The starting design is a nanobody that sits against a bacterial nucleotidyltransferase, making contact mainly through CDR1 and CDR2.

Target: MKIHIDKKALAEFCRRHRIRKLAFFGSVLRDDFGPASDVDVLVEFESGARVGLIRLAGIENELSELLGRKVDLNTPGCLSPYFRDEVLREAEVVHEQA

Starting design: EVQLVESGGGLVQAGGSLRLSCAASGFIFRIKEMTWYRQAPGKEREWVAAILSSGYAGYADSVKGRFTISRDNSKNTVYLQMNSLKPEDTAVYYCNVMEELDADPVREYWGQGTQVTVSS

This is the structural model for those sequences.
Amino acid sequence: MKIHIDKKALAEFCRRHRIRKLAFFGSVLRDDFGPASDVDVLVEFESGARVGLIRLAGIENELSELLGRKVDLNTPGCLSPYFRDEVLREAEVVHEQA
Amino acid sequence: EVQLVESGGGLVQAGGSLRLSCAASGFIFRIKEMTWYRQAPGKEREWVAAILSSGYAGYADSVKGRFTISRDNSKNTVYLQMNSLKPEDTAVYYCNVMEELDADPVREYWGQGTQVTVSS
Repeated sequence: MKIHIDKKALAEFCRRHRIRKLAFFGSVLRDDFGPASDVDVLVEFESGARVGLIRLAGIENELSELLGRKVDLNTPGCLSPYFRDEVLREAEVVHEQA
Repeated sequence: EVQLVESGGGLVQAGGSLRLSCAASGFIFRIKEMTWYRQAPGKEREWVAAILSSGYAGYADSVKGRFTISRDNSKNTVYLQMNSLKPEDTAVYYCNVMEELDADPVREYWGQGTQVTVSS
């Protein structure tokens, strides 16, 4: 992981937004992560949560502020099936509800 | 009305290169994922490569190391640089765009395809 994460703050953020699982993927996990790199994030919301585009954008902006880096927020359902499999294989989970 | 226009296909000898592009026009609120698929005659459509707005990209194992996907977010355009082409890369290549919506459901757009033929 190429950024520092306040795990307590992240857990509170996930709880407030009904996020069951939050993972990082892409360059933030690799040596090619640089000062201008976006942070690729995959989130799974609690069962039954419906989150529209405006709310997603708000969550994305808040997480960007929390991490101090621009976040590109994704859900498994918005990715094509084969690309989703690639992302899930690479992703590093940093928050998951018990 | 959203339109996807692929270009750059053609006939090339094995070992050669081609660069495909796909431009999305019309009103699209937010494009998250842009993808290339291909379909050879008599075969199922095959996922080739995808790229997110962040630049994060993934590739099918059959093309890793030979193909490179890129995008220009300011032009809503995706590119596929295809190097070291093989006869088995012969197919119609389709551009696919996933629109992230404030509307329900999620919208998916497809181009008309561009033919790539690799001769031995």

All structures and binding changes here come from computer prediction, not from experiment. Numbering runs sequentially along each chain, without an antibody scheme.

The binder's Trp47, Ala50, Leu52 and Tyr56 gather around target Phe83, while its Lys32, Ser53 and Ser54 make polar contacts with target Asp72. Its Phe29, Arg30 and Glu100 lie against target Leu53. Each mutant is made from, and compared with, the best design so far, called the working design.

## Mutant 1: K32R+E33D+D104A

Binder Lys32 forms a salt bridge with target Asp72, binder Glu33 hydrogen-bonds to target Ser80, and binder Asp104 has no regular partner. Does K32R+E33D+D104A make the binder less effective?

Result: Yes, predicted binding is far weaker, and the starting design stays. No reliable pose emerges. Both CDR1 substitutions preserve charge, so side-chain shape and reach may matter, though none of the three is tested alone.

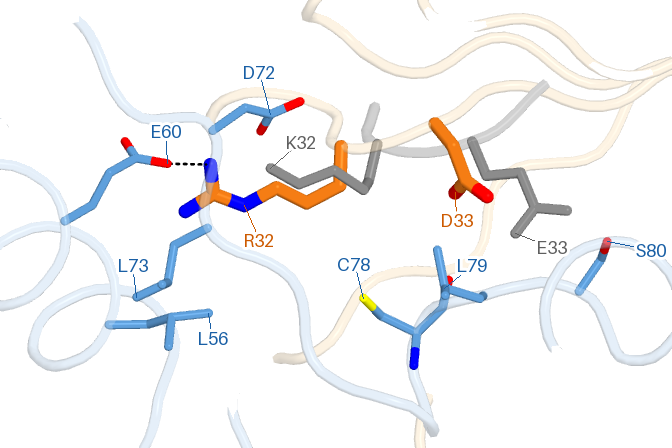
K32R and E33D near target Asp72 and Ser80, with old side chains gray, new ones orange and target residues blue. These views use one predicted model apiece and draw its polar contacts as dashes; some don't hold up in repeat predictions, and the text doesn't count them.

## Mutant 2: S53I

Binder Ser53 hydrogen-bonds to target Asp72. True or false: S53I changes binding very little?

Result: True, as predicted binding holds level; the substitution is not adopted. Isoleucine only grazes target Asp72, which also loses a hydrogen bond from the backbone of binder Ser54. These bonds appear dispensable.

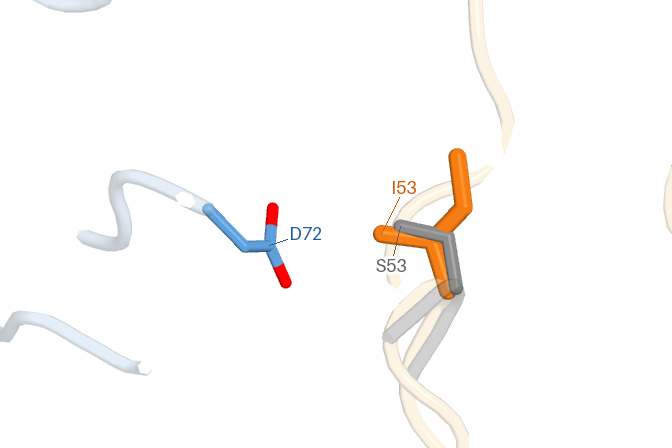
S53I beside target Asp72.

## Mutant 3: F29M+K32Y+Y56Q

Binder Phe29 rests on target Leu53, and binder Lys32 pairs with target Asp72. Binder Tyr56 lies against target Phe25, Gly26 and Phe83 and hydrogen-bonds to target Glu90. Is F29M+K32Y+Y56Q helpful, harmful or neutral?

Result: Very harmful to predicted binding, so it is dropped. The binder cannot be placed with confidence. Giving up a salt bridge and a well-packed ring together is a plausible cause.

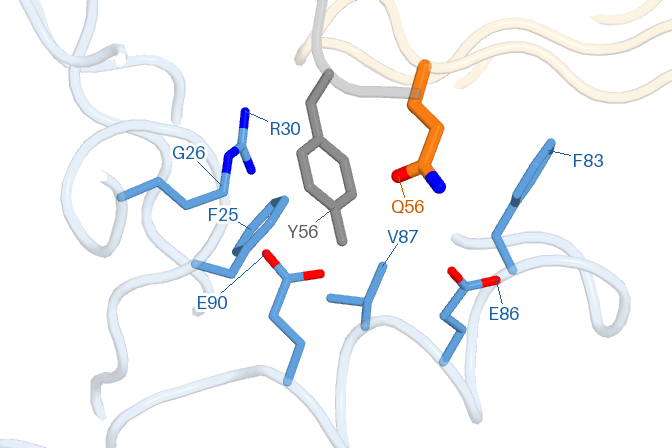
Y56Q among target Phe25, Phe83 and Glu90.

## Mutant 4: K32E+L52M+A57L

Binder Lys32 faces target Asp72, binder Leu52 contacts target Phe25 and Phe83, and binder Ala57 skims that last ring. Does K32E+L52M+A57L weaken binding?

Result: Yes, computed binding falls steeply, and the mutant is discarded. Its pose is uncertain. Glutamate would put negative charge beside target Asp72, so repulsion is a reasonable suspect, although the other substitutions may contribute.

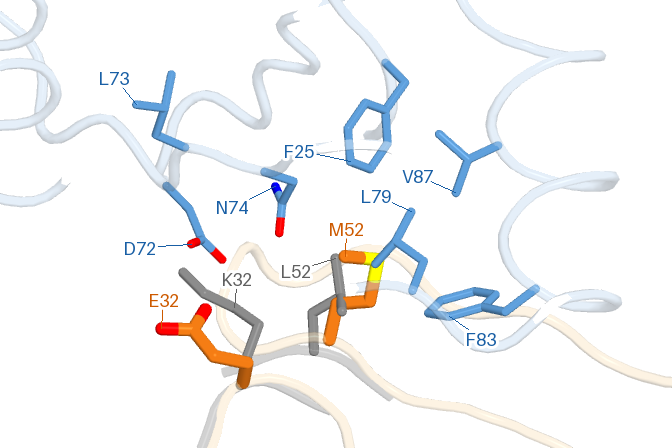
L52M and K32E, overlaid on the earlier pose, near target Phe25, Asp72 and Phe83.

## Mutant 5: K32Q+M98A+E100R

Binder Lys32 bonds to target Asp72 and the Leu73 backbone, binder Met98 brushes target Cys78, and binder Glu100 leans on target Leu53. True or false: K32Q+M98A+E100R makes little difference?

Result: False; predicted binding improves, and this becomes the working design. The pose shifts, with binder Gln32 hydrogen-bonding to target Asp72 and Asn74. Binder Ala98 has no lasting contact, binder Arg100 skims target residues 77 to 80, and binder Phe29 gains target Ile54 and Ala57. Replacing glutamate with arginine may suit a site with several acids, but the gain belongs to the set.

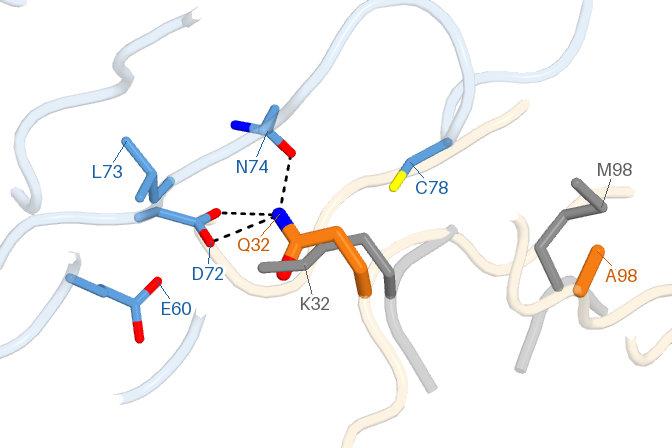
K32Q and M98A near target Asp72, Asn74 and Cys78.

## Mutant 6: F29L+S54N+Y56L

Binder Phe29 now covers target Leu53, Ile54 and Ala57. Binder Ser54 bonds to target Asp40 and Asp72, and binder Tyr56 spans the target's Phe25 and Phe83 patch. How would you rate F29L+S54N+Y56L: helps, hurts or neutral?

Result: It hurts predicted binding badly and is rejected. Binder Leu29 keeps only target Leu53, binder Asn54 only target Asp40, and binder Leu56 only target Phe83. The smaller leucines probably leave too much surface uncovered.

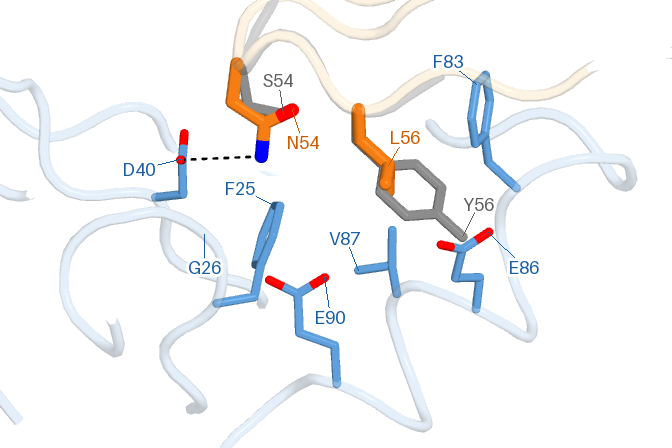
Y56L and S54N near target Asp40 and Phe83, with the old binder overlaid on the new pose.

## Mutant 7: Y56N+Y59H+D102M

Binder Tyr56 contacts target Phe25, Gly26, Phe83, Val87 and Glu90. Binder Tyr59 has no consistent partner, and binder Asp102 grazes target Arg50 and Val51. Does Y56N+Y59H+D102M make the binder less effective?

Result: Yes, far less effective in the prediction, so the working design stands. Binder Asn56 retains just target Phe25. Binder Met102 gains packing against target Phe45, Val51 and Thr75, apparently too little to offset the missing ring and contacts lost elsewhere.

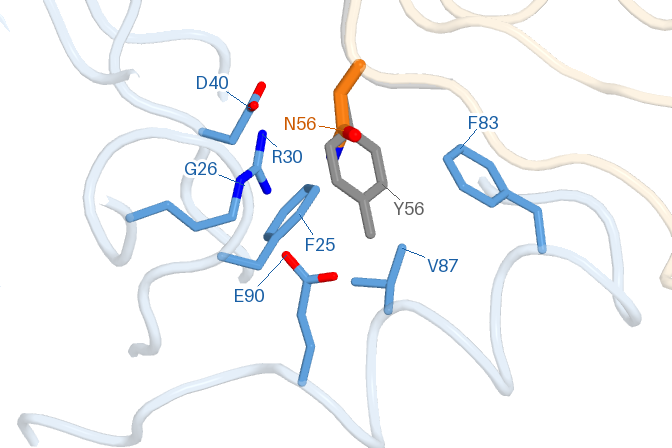
Y56N near target Phe25, Phe83 and Glu90.

## Mutant 8: Y56N+A57I+G58Y

Binder Tyr56 covers the patch around target Phe83, a residue that binder Ala57 and Gly58 scarcely reach. True or false: Y56N+A57I+G58Y leaves binding much as it is?

Result: False; modelled binding deteriorates, and the mutant is set aside. In a shifted pose, binder Asn56 bonds to target Asp40, binder Ile57 has no stable contact, and binder Tyr58 meets target Phe83, Glu86 and Val87. The new ring may partly replace the old, but binder Glu33 loses its bonds to target Ser80.

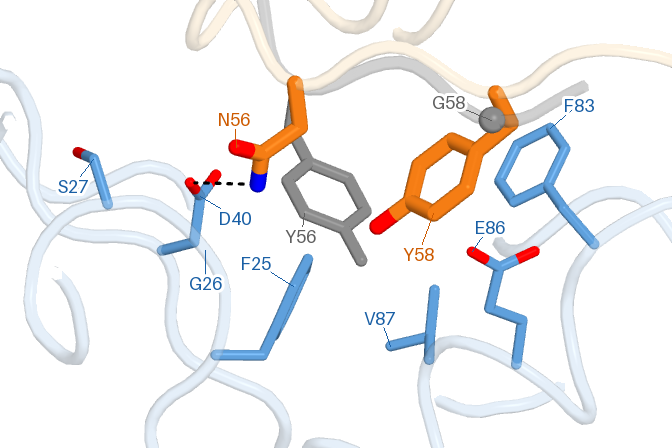
Y56N and G58Y near target Asp40, Phe83 and Val87.

## Mutant 9: R100K

Binder Arg100 lightly contacts target residues 77 to 80. Does R100K help, hurt or do neither?

Result: It hurts predicted binding, so arginine stays. Lysine rests on target Leu53 and bonds to the target's Leu73 backbone, but binder Arg30 loses its own bond there, and binder Phe29 leaves target Ile54 and Ala57. With charge unchanged, this rearrangement may be the cost.

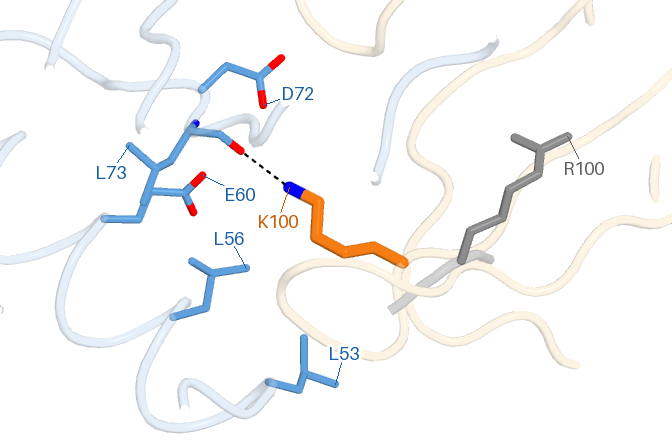
R100K near target Leu53 and Leu73, with the old binder overlaid on the new pose.

## Mutant 10: S53I+L101I+P105S

Binder Ser53 bonds to target Asp72, binder Leu101 lies on target Gly52, Leu53 and Leu56, and binder Pro105 has no regular partner. Does S53I+L101I+P105S weaken binding?

Result: No, predicted binding strengthens, and all three enter the working design. The new side chains make only glancing contacts. However, binder Arg100 now bonds to the target's Leu73 backbone, and binder Ala103 meets target Phe45 while its backbone bonds to target Thr75. The benefit may come indirectly, from how CDR3 settles.

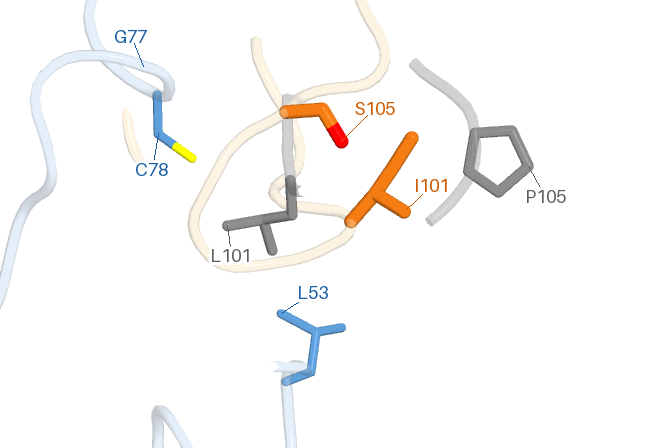
L101I and P105S near target Leu53, Gly77 and Cys78, with the old binder overlaid on the new pose.

## Mutant 11: Q32K

Binder Gln32 hydrogen-bonds to target Asn74. True or false: Q32K, restoring the original lysine, changes binding very little?

Result: True in the prediction, and glutamine stays. Lysine forms salt bridges with target Glu60 and Asp72 and bonds to the target's Leu73 backbone. Charged groups must shed water to pair, which may explain why these bridges bring no net gain.

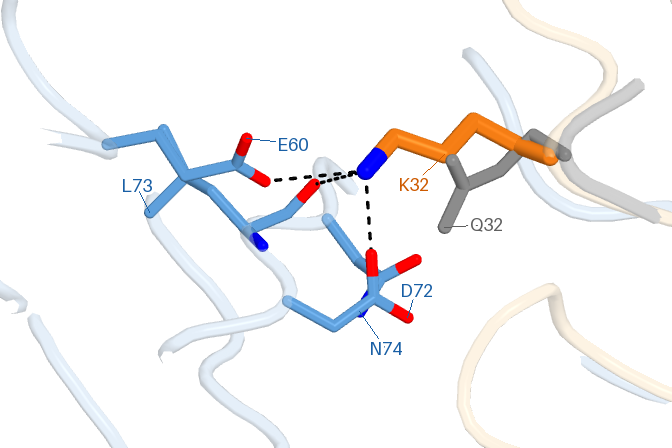
Q32K among target Glu60, Asp72, Leu73 and Asn74.

## Mutant 12: A57D+I101V+D104Y

Binder Ala57 brushes target Phe83, binder Ile101 target Leu53, and binder Asp104 target Gly77 and Cys78. Is A57D+I101V+D104Y helpful, harmful or neutral?

Result: Neutral for computed binding, and not carried forward. Binder Asp57 and Val101 remain marginal, while binder Tyr104 contacts target Val51 and bonds to the target's Ala49 backbone. The contacts do not explain why this adds nothing.

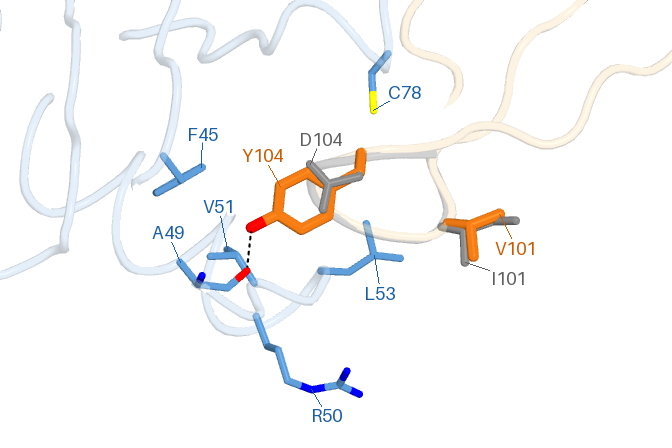
D104Y and I101V near target Ala49, Val51 and Leu53.

## Mutant 13: R100L+D102E+S105T

Binder Arg100 contacts target Leu53, Leu56, Leu73 and Cys78, while binder Asp102 and Ser105 only skim the target, both near its Cys78. Does R100L+D102E+S105T make the binder less effective?

Result: No, it is predicted to be about equally effective, and the working design stands. Binder Leu100 keeps only target Leu53, and binder Glu102 and Thr105 stay peripheral. New hydrogen bonds from binder Asp104 to target Thr75 and Gly77 may compensate.

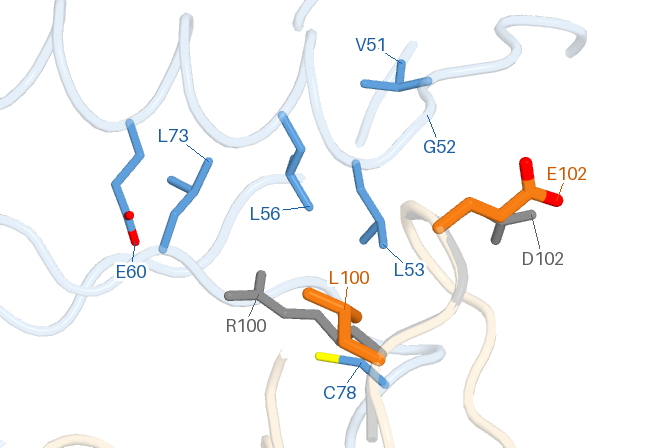
R100L and D102E near target Val51, Leu53 and Leu73.

## Mutant 14: F29Q

Binder Phe29 no longer holds any persistent contact with the target. True or false: F29Q makes little difference?

Result: False; predicted binding improves, and F29Q joins the working design. Glutamine settles against target Leu53, and binder Gln32 gains contact with target Cys78. A flexible polar side chain probably suits this edge better than an idle hydrophobic ring.

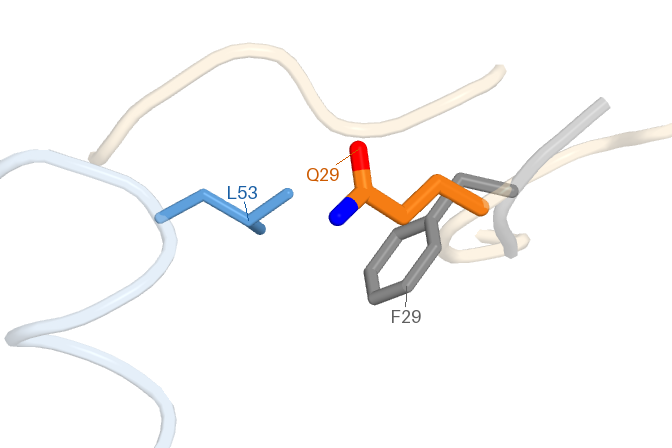
F29Q beside target Leu53.

## Mutant 15: I53M+Y56W+D104S

Binder Ile53 grazes target Asp72, and binder Asp104 target Gly77 and Cys78. Binder Tyr56 covers the aromatic patch and bonds to target Glu90. How would you rate I53M+Y56W+D104S: helps, hurts or neutral?

Result: It hurts modelled binding severely and is discarded. Binder Met53 and Ser104 keep the same faint contacts. Tryptophan covers the patch but lacks the bond to target Glu90. That loss, or the extra bulk, is the likeliest cause, though Y56W is not isolated.

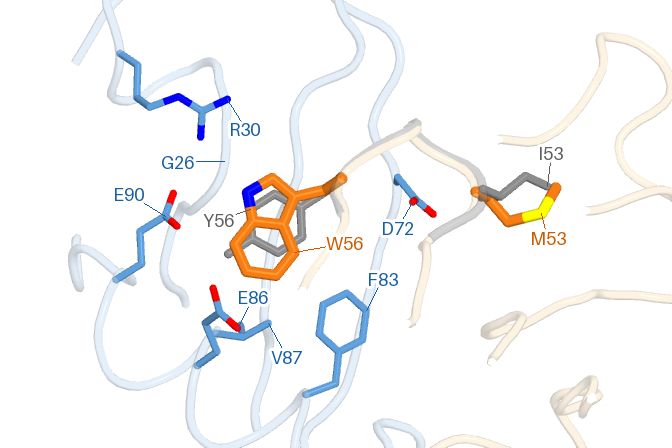
Y56W and I53M near target Asp72, Phe83 and Glu90.

## Mutant 16: E33M

Binder Glu33 hydrogen-bonds to both the backbone and side chain of target Ser80. Does E33M weaken binding?

Result: Yes, predicted binding declines, so glutamate stays. Methionine fits against target Leu79, Ser80 and Phe83 but makes neither bond. Packing alone seems a poor replacement for the carboxylate.

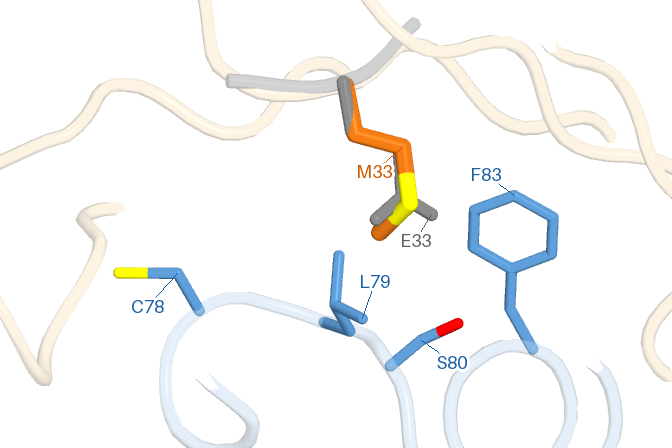
E33M near target Leu79, Ser80 and Phe83.

## Mutant 17: S54K

Binder Ser54 bonds to target Asp40 and sits against target Asp72. True or false: S54K changes binding very little?

Result: False; computed binding worsens, and serine is retained. Lysine bonds to the target's Val71 backbone but forms no salt bridge with either acid, and it approaches target Lys70. Repulsion there, along with the lost bond to target Asp40, probably accounts for the decline.

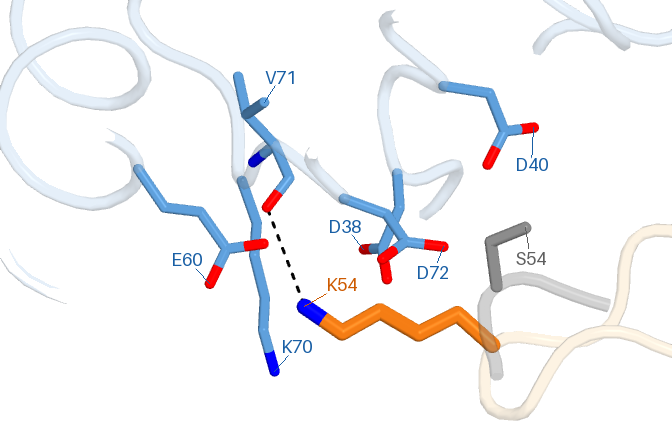
S54K near target Asp40, Lys70, Val71 and Asp72.

## Mutant 18: L52N+Y59F+V106L

Binder Leu52 contacts target Phe25 and Phe83, binder Tyr59 has no regular partner, and binder Val106 rests on target Cys78. Does L52N+Y59F+V106L help, hurt or do neither?

Result: It hurts predicted binding greatly and is dropped. Binder Phe59 and Leu106 behave like their predecessors, but binder Asn52 loses target Phe25, and the binder's Glu33, Ser54 and Tyr56 also shed contacts. A polar amide on this hydrophobic patch is the most plausible cause.

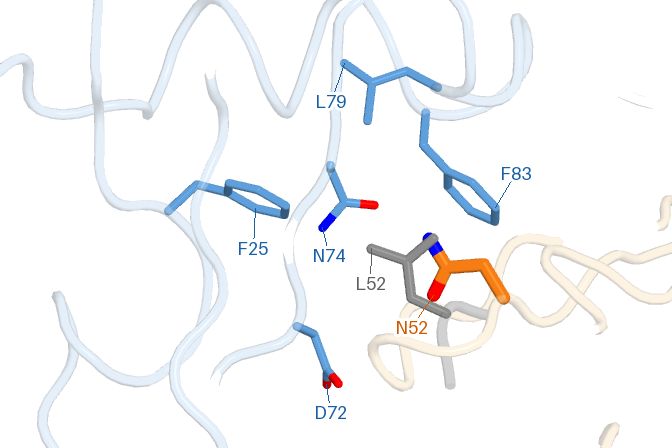
L52N near target Phe25 and Phe83.

## What the predictions favor

The best design is mutant 14, carrying F29Q+K32Q+S53I+M98A+E100R+L101I+P105S. It is predicted to bind far better than the start, with a confidently modelled interface.

Final design: EVQLVESGGGLVQAGGSLRLSCAASGFIQRIQEMTWYRQAPGKEREWVAAILISGYAGYADSVKGRFTISRDNSKNTVYLQMNSLKPEDTAVYYCNVAERIDADSVREYWGQGTQVTVSS

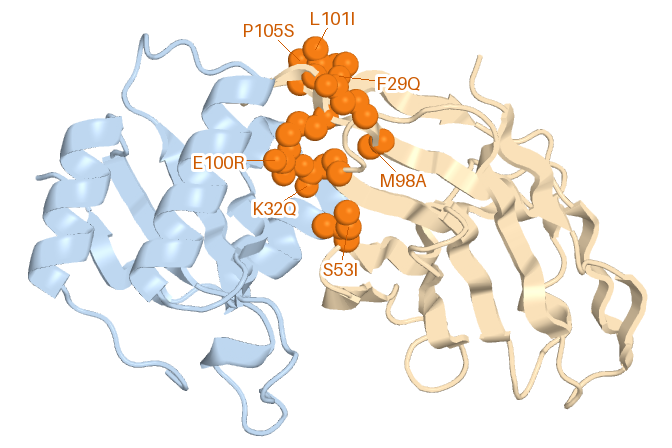
The final complex, with the target pale blue, the binder pale orange and side chains that differ from the start as orange spheres.

The predictions favor hydrophobic cover for target Phe25 and Phe83 from binder Leu52 and Tyr56, with the tyrosine also bonding to target Glu90. Every mutant replacing either fares worse, though always with other substitutions present. Binder Trp47 and Ala50 join this patch but are untested.

Among the binder's polar contacts, the predictions favor Glu33 for target Ser80, a small Ser54 for target Asp40, and glutamine or lysine at position 32. Glutamine suits binder position 29 once the ring there has lost its contacts. CDR3 tolerates more change, with its Arg100, Ala103 and Val106 covering target Leu53, Phe45 and Cys78, respectively.

On the binder, the predictions argue against lysine at 54 or 100 and methionine at 33, and more tentatively against an acid at 32, a polar residue at 52, or replacing the tyrosine at 56.